Target: ribbon-helix-helix protein CopG domain-containing protein, from bacteria.

Target sequence: MGSKREVRILPEKKKMGRPTDNPKGTPIHVRLDEEASTILNQYCEQKQVSKMEAARRGIKKLKDDLDK

Starting antibody Fv, numbered sequentially along each chain: VH: EVQLVESGGGLVQPGGSLRLSCAASGFIFSYYTMNWVRQAPGKGLEWVGEIKGEMDSYTTHYAESVKGRFTISRDDSKNSLYLQMNSLKTEDTAVYYCARFPDPNSVTISPDDDEAPWGQGTTVTVSS VL: DIVMTQTPLSLSVTPGQPASISCKSSQSLTKSNGQKYLNWVLQKPGQSPQRLIYEGSRRSSGVPDRFSGSGSGTDFTLKISRVEAEDVGVYYCMQMRTPVTFGQGTKLEIK

Predicted complex (target, then binder):
């Protein structure tokens, strides 16, 4: 990941998404309603993180409600 | 790696037809809206259209310049995007790119969710 | 359709000097929740386009911090704090509301 990477050239790498490379199953894919989209956008802007990272942090916050 | 590879370009006469393909890899194809963008020789980029993912029932939208002549489709079982071009005109001559543009109304918990890859393009020449 | 107007259309810059590209849209690209439907794309000579900046100001992975995007509403700017030889190419602003439209492009050259 160098600072000199100007254009992404398709490298000679193995195909992604092969069945044998994803034993854990399919990633969570979620539709955002208006309230969730607003909260997520505001969080991403304030913390300068992606939607995926913000959502991951939100999921981790659920631990505060788990039984001990 | 997330990758997109176009194919199917070639030389065709005005009024003819051609079908382009885009092979996707490295991500869950059915989750994402896919796009076609073209670039005429020496010109800028022009969006051709989109097809939404499974969650949005594969709804399509087209630029006015191609509406009624071009049809976008996909086969999620083959990780493939298609562009059927009919009634081709000389002004359709261009390099055609497939691309994944992010959707603000959904999120996938996957490292590649934020990526917006473009293919390397396939050339269509419409000439008598 | 939303019309995107870039200025300048051509820019010749001495290495190490800053560059600035303006993009104006015919309609607001800022949603009520603050989301900005504006990306910047670079096409280097002989290559396919590549996203540099999304949501007005967010850098794509691997894009150097000398690139910055700013603006809101109908007025957006891409700045390069110190132009390097590898920055040559055509820069497009790109609005993400359907139907997606692009600016005319700004060709950046080294002089």
């Amino acid at each position: 990941m160098g600072s000199k990477r100007e254009v992404r050239i398709l490298p000679e790498k193995k195909k992604m998404g092969r069945p044998t490379d994803n034993p854990k199953g399919t990633p969570i894919h979620v539709r955002l309603d208006e309230e969730a989209s607003t909260i997520l956008n505001q969080y991403c802007e304030q913390k300068q993180v992606s939607k995926m990272e913000a959502a991951r942090r939100g999921i981790k916050k659920l631990k505060d409600d788990l039984d001990k | 790696e997330v990758q997109l590879v176009e194919s199917g370009g070639g030389l065709v006469q005005p009024g003819g037809s051609l079908r382009l393909s885009c092979a996707a890899s490295g991500f869950i194809f059915s989750y994402y809206t896919m796009n076609w963008v073209r670039q005429a020789p020496g010109k800028g980029l022009e969006w051709v259209g989109e097809i939404k993912g499974e969650m949005d029932s594969y709804t399509t939208h087209y630029a006015e310049s191609v509406k009624g002549r071009f049809t976008i489709s996909r086969d999620d079982s083959k990780n493939s995007l298609y562009l059927q071009m009919n009634s081709l005109k000389t002004e359709d001559t261009a390099v055609y790119y497939c691309a994944r543009f992010p959707d603000p109304n959904s999120v996938t918990i996957s490292p590649d969710d934020d990526e917006a890859p473009w293919g390397q393009g396939t050339t269509v020449t419409v000439s008598s | 359709d939303i019309v995107m107007t870039q200025t300048p259309l051509s820019l010749s810059v001495t290495p190490g000097q800053p560059a600035s590209i303006s993009c104006k849209s015919s309609q607001s690209l800022t949603k009520s929740n603050g989301q900005k439907y504006l990306n910047w794309v670079l096409q280097k000579p002989g290559q396919s386009p590549q996203r540099l900046i999304y949501e007005g100001s967010r850098r794509s992975s691997g894009v150097p911090d000398r690139f910055s995007g700013s603006g809101s509403g109908t007025d957006f700017t891409l700045k390069i704090s110190r132009v390097e030889a590898e920055d040559v190419g055509v820069y497009y602003c790109m609005q993400m509301r359907t139907p997606v439209t692009f600016g005319q492009g700004t060709k950046l050259e080294i002089k």

All structures and binding effects described here came from computation rather than measurement.

## Trial 1: heavy 113

Changing D to G at heavy position 113, in CDR-H3, left the modelled interface about as good as before. The aspartate had rested against target M52, which glycine only grazed. The binder shifted, and target K51 exchanged hydrogen bonds with the heavy backbone for a salt bridge with light E55, perhaps an even trade. The starting design remained the parent.

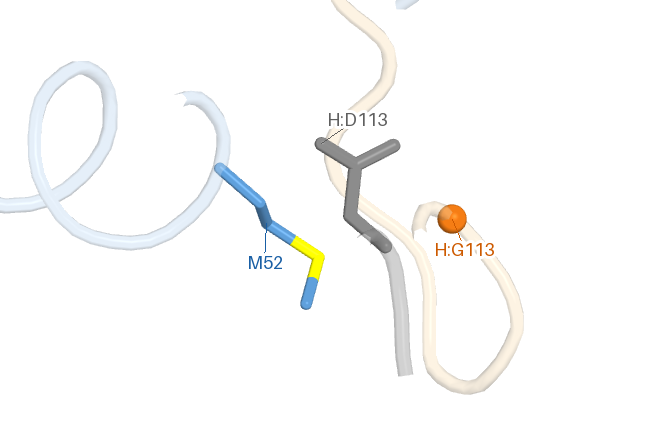
D to G at heavy position 113 near target M52, with the old side chain gray, the new one orange and target residues blue. Each close-up shows one of several predicted models, with close polar atoms joined by dashes; the text counts only contacts that most of the models share.

## Trial 2: heavy 108, light 58

T to L at heavy position 108 (CDR-H3), with R to S at light position 58 (CDR-L2), came out behind in the prediction. The threonine had hydrogen-bonded to target H29, and the arginine to the backbone of target V49. Leucine lacks threonine's hydroxyl and serine lacks arginine's reach, but the variant could not be placed reliably, so the cause stayed uncertain.

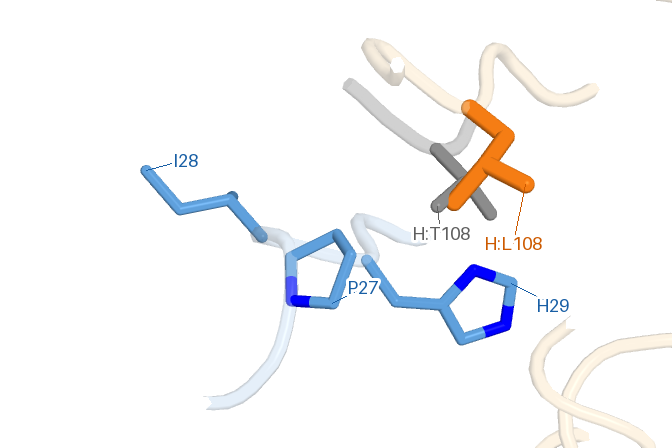
T to L at heavy position 108, overlaid on the parent's pose beside target P27, I28 and H29.

## Trial 3: heavy 106, light 35

With S to I at heavy position 106 (CDR-H3) and Q to N at light position 35 (CDR-L1), the modelled interface improved. The serine's backbone had hydrogen-bonded to target K51; isoleucine instead lay against target strand residues H29 and R31. Asparagine hydrogen-bonded to target N41 and K51, where glutamine had only leaned on N41. In the shifted pose, heavy D103 also gained a salt bridge to target R31. Both changes entered the parent, their contributions unresolved.

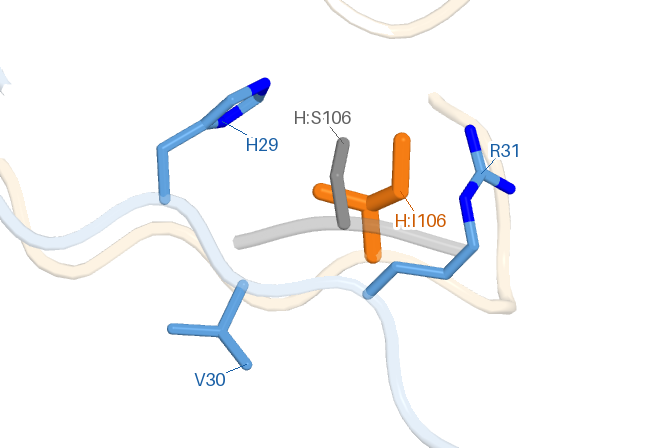
S to I at heavy position 106 near target H29, V30 and R31, with the old binder overlaid on the new pose.

## Trial 4: heavy 56, light 34

The modelled interface deteriorated after D to S at heavy position 56 (CDR-H2) and G to K at light position 34 (CDR-L1). Serine replaced a salt bridge to target R31 with a hydrogen bond, and heavy D103 lost its bridge too. Lysine met target Q42, whereas glycine had skimmed N41. Losing both charge pairs was a plausible cause, though neither change was tested alone.

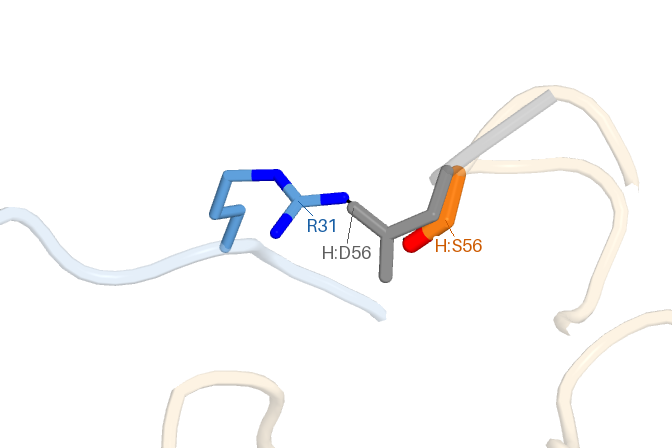
D to S at heavy position 56 near target R31, with the old binder overlaid on the new pose.

## Trial 5: heavy 109

I to V at heavy position 109, in CDR-H3, came out about level in the prediction and was not kept. The smaller valine lost touch with target M52, A55 and R56 but retained the backbone hydrogen bond and packing with target I28, which may have been sufficient.

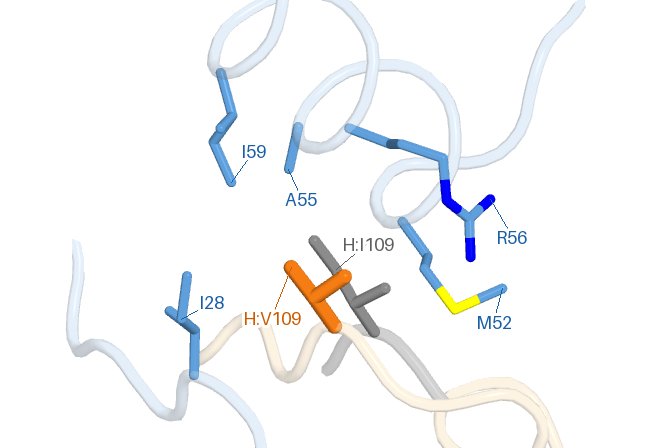
I to V at heavy position 109 among target I28, M52, A55, R56 and I59.

## Trial 6: heavy 31

Y to W at heavy position 31, in CDR-H1, came out ahead in the prediction. Tryptophan preserved tyrosine's packing and backbone hydrogen bond with target H29 and extended across target P27 and I28. Its larger ring probably covered this stretch better, although heavy I28 lost its packing against target P27. This variant became the parent.

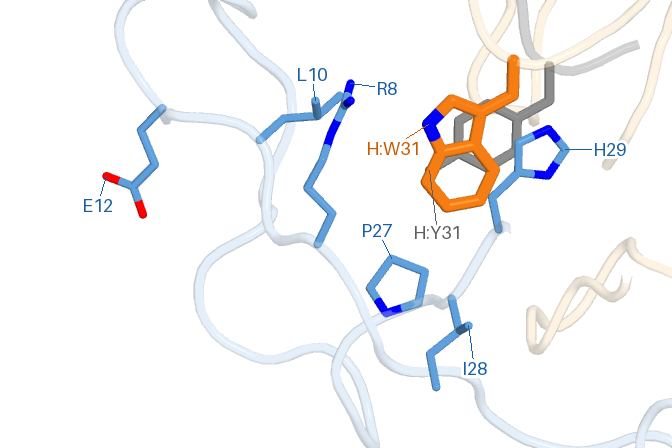
Y to W at heavy position 31, with target residues including P27, I28 and H29.

## Trial 7: heavy 113

Repeated on the new parent, D to G at heavy position 113 improved the modelled interface and was carried forward. Aspartate had lain against target M52, while glycine made no lasting contact, so the contacts did not explain the gain. Glycine's backbone freedom may have suited CDR-H3 only after the intervening changes.

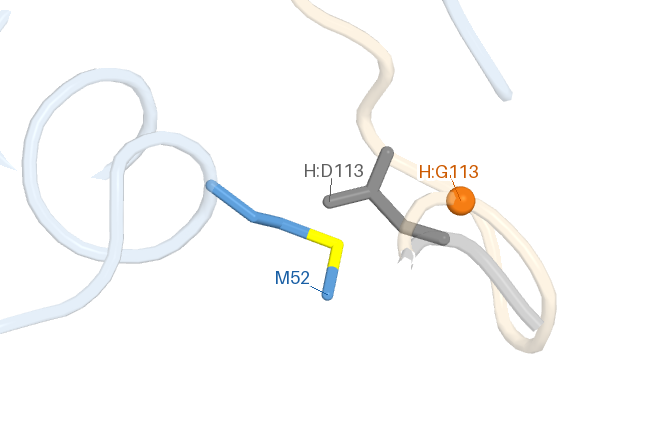
D to G at heavy position 113 beside target M52.

## Trial 8: light 58

The prediction was essentially unmoved by R to M at light position 58, and the parent kept arginine. That residue hydrogen-bonded to target N41 but pressed against the similarly charged target K51. Methionine settled against target S50, possibly balancing the lost bond with reduced repulsion.

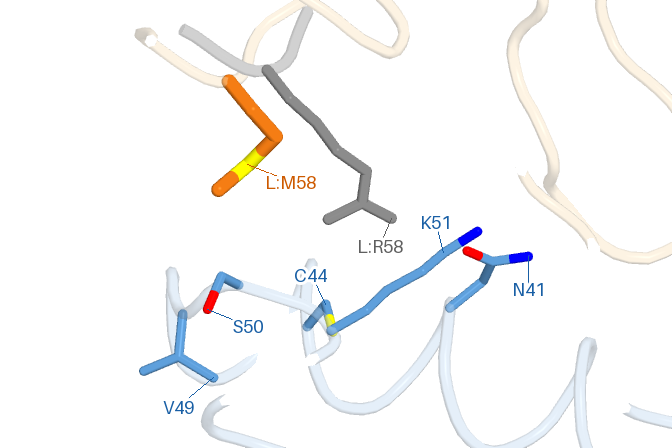
R to M at light position 58 near target N41, C44, V49, S50 and K51.

## Trial 9: light 55

E to W at light position 55, in CDR-L2, made the modelled interface deteriorate. Glutamate had formed a salt bridge with target K51, which tryptophan scarcely reached, and light R58 moved from target N41 and K51 to the V49 backbone. A bulky neutral ring appeared a poor substitute for the lysine's acidic partner.

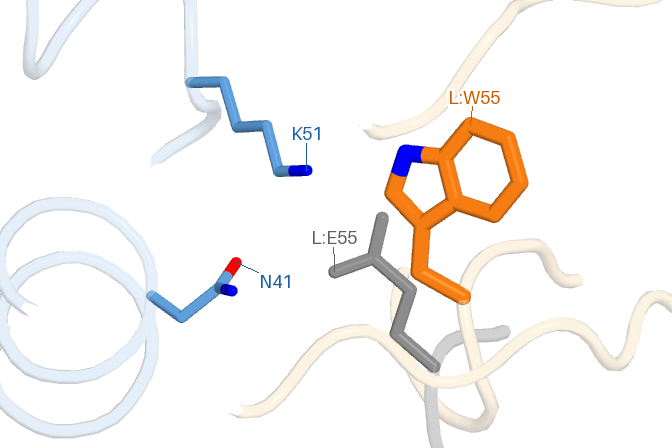
E to W at light position 55 near target N41 and K51.

## Trial 10: heavy 27

F to V at heavy position 27, in CDR-H1, roughly tied with the parent in the prediction and was set aside. Neither side chain consistently touched the target. Neighbouring heavy I28 regained its packing against target P27, without evident benefit.

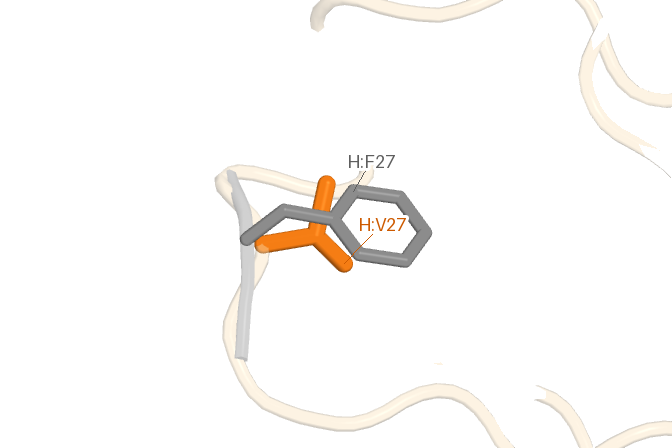
F to V at heavy position 27, with the old binder overlaid on the new pose and no target residue close enough to draw.

## Trial 11: heavy 28

After I to M at heavy position 28, also in CDR-H1, the modelled interface fared about the same. Isoleucine had only brushed target P27 and methionine found no regular partner, so little seemed at stake. The parent was retained.

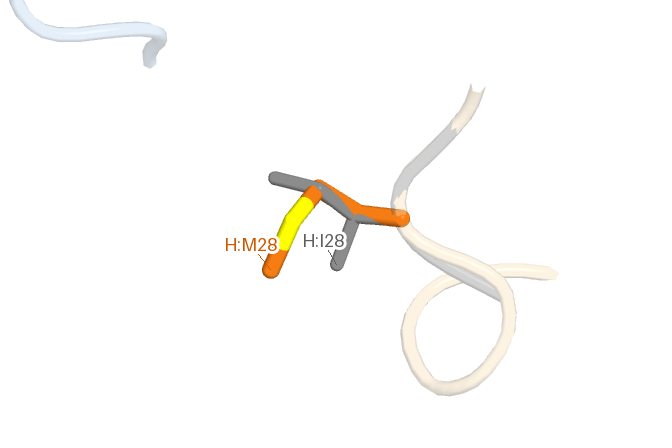
I to M at heavy position 28, with the old binder overlaid on the new pose and no target residue within drawing range.

## Trial 12: light 31 and 35

Two CDR-L1 changes, K to G at light position 31 and N to Q at light position 35, together came out behind in the prediction. Light position 31 had no persistent contact either way. Glutamine kept the hydrogen bond to target K51 but lost the one to N41, and light R58 lost its N41 bond too. The shorter asparagine may have fitted better, although glycine could also have unsettled the loop.

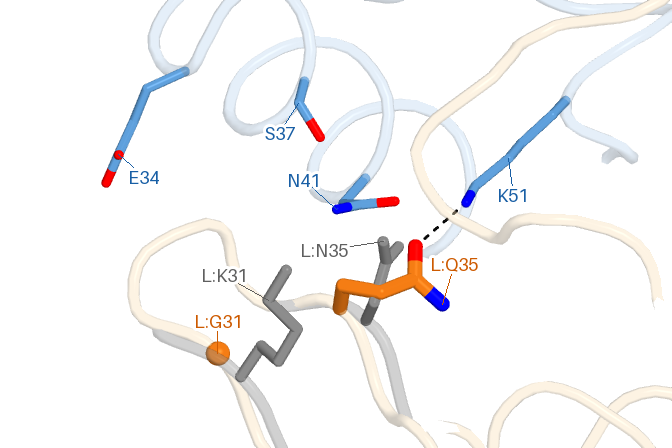
K to G at light position 31 and N to Q at light position 35, with target E34, S37, N41 and K51.

## Trial 13: heavy 110

The modelled interface deteriorated with S to L at heavy position 110, in CDR-H3. Serine had lightly touched target P27 and M52, while leucine sat against P27 in a shifted pose. The added contact did not explain the decline; extra bulk may have disturbed the loop's seating.

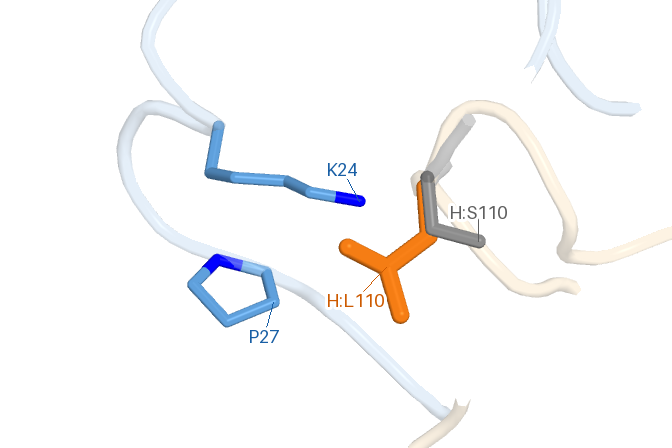
S to L at heavy position 110 near target K24 and P27, with the old binder overlaid on the new pose.

## Trial 14: heavy 27

F to Q at heavy position 27 made no clear difference to the prediction and was not adopted. Like phenylalanine and valine, glutamine formed no lasting target contact. Elsewhere, heavy I28 gained packing against target P27, while light N33 lost it against target T38.

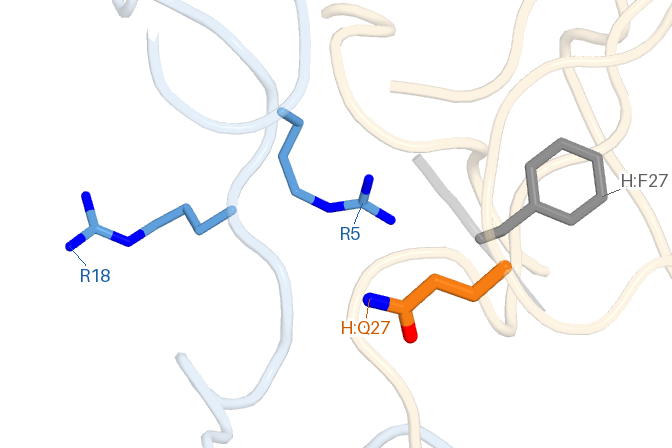
F to Q at heavy position 27, with target R5 and R18.

## Trial 15: heavy 106, light 96

Combining I to H at heavy position 106 with M to I at light position 96 (CDR-L3) put the variant behind in the prediction. Histidine added target V30 to isoleucine's contacts with H29 and R31, but the salt bridge from heavy D103 to target R31 disappeared, as did the bond from light R58 to target N41. These losses may have mattered. Light position 96 held no target contact in either form, though an indirect effect remained possible.

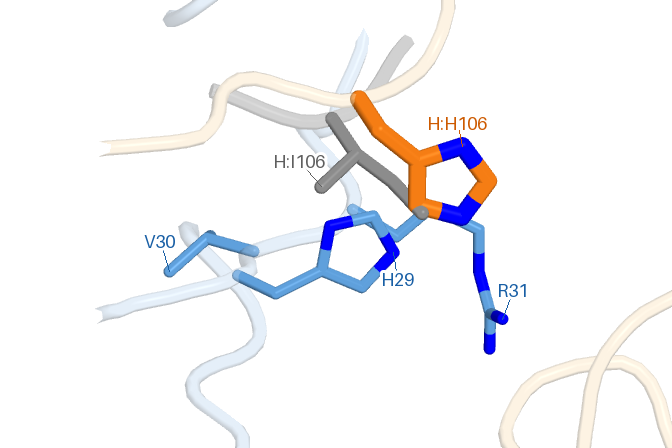
I to H at heavy position 106 beside target H29, V30 and R31.

## Trial 16: heavy 27 and 107

With F to Q at heavy position 27 and V to L at heavy position 107 (CDR-H3), the modelled interface deteriorated. Glutamine again did not engage the target and had been neutral alone, pointing to leucine. Leucine kept valine's backbone hydrogen bond to target V30 but traded packing against L40 for V30, and heavy I109 came away from target A55 and R56. The longer side chain probably fitted this site less well.

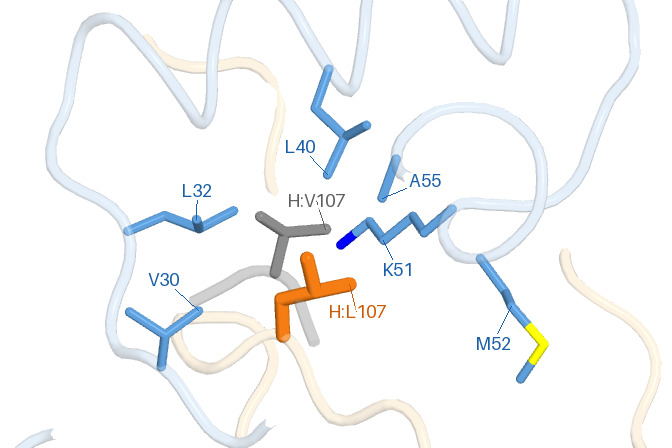
V to L at heavy position 107 among target V30, L32, L40, K51, M52 and A55.

## The final design and the target's preferences

The best design was the variant from trial 7, which came out far ahead of the start in the prediction. It carried heavy W31, I106 and G113 and light N35.

Final sequence: VH: EVQLVESGGGLVQPGGSLRLSCAASGFIFSWYTMNWVRQAPGKGLEWVGEIKGEMDSYTTHYAESVKGRFTISRDDSKNSLYLQMNSLKTEDTAVYYCARFPDPNIVTISPDGDEAPWGQGTTVTVSS VL: DIVMTQTPLSLSVTPGQPASISCKSSQSLTKSNGNKYLNWVLQKPGQSPQRLIYEGSRRSSGVPDRFSGSGSGTDFTLKISRVEAEDVGVYYCMQMRTPVTFGQGTKLEIK

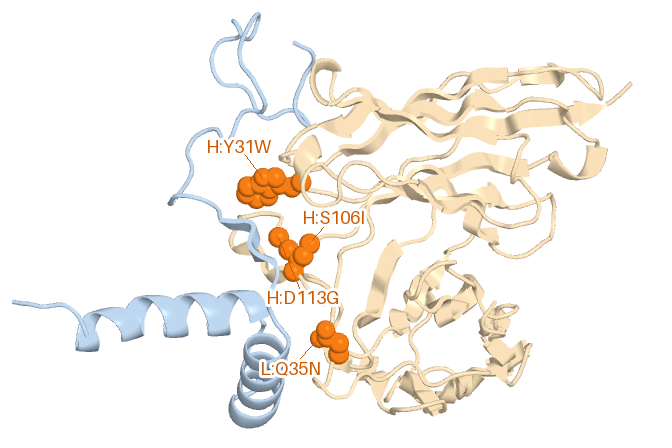
The final complex, with the target pale blue, the binder pale orange and side chains differing from the start as orange spheres.

The predictions favored a CDR-H3 whose backbone at heavy N105, V107 and I109 paired with that of target L32, V30 and I28. Compact hydrophobic side chains suited this segment: valine at heavy 107 and isoleucine or valine at heavy 109. A broad aromatic at heavy 31 covered target P27 to H29. Isoleucine at heavy 106, a hydroxyl at heavy 108 and a short amide at light 35 also appeared favorable, on evidence from paired changes only.

The predictions also favored acidic partners for the target's positive charges, with heavy D56 and D103 at target R31 and light E55 at target K51. They argued against losing those salt bridges or placing leucine at heavy 107 or 110. Heavy 27 and 28 tolerated the substitutions tried, light 58 accepted methionine, and glycine at heavy 113 helped only in the later background.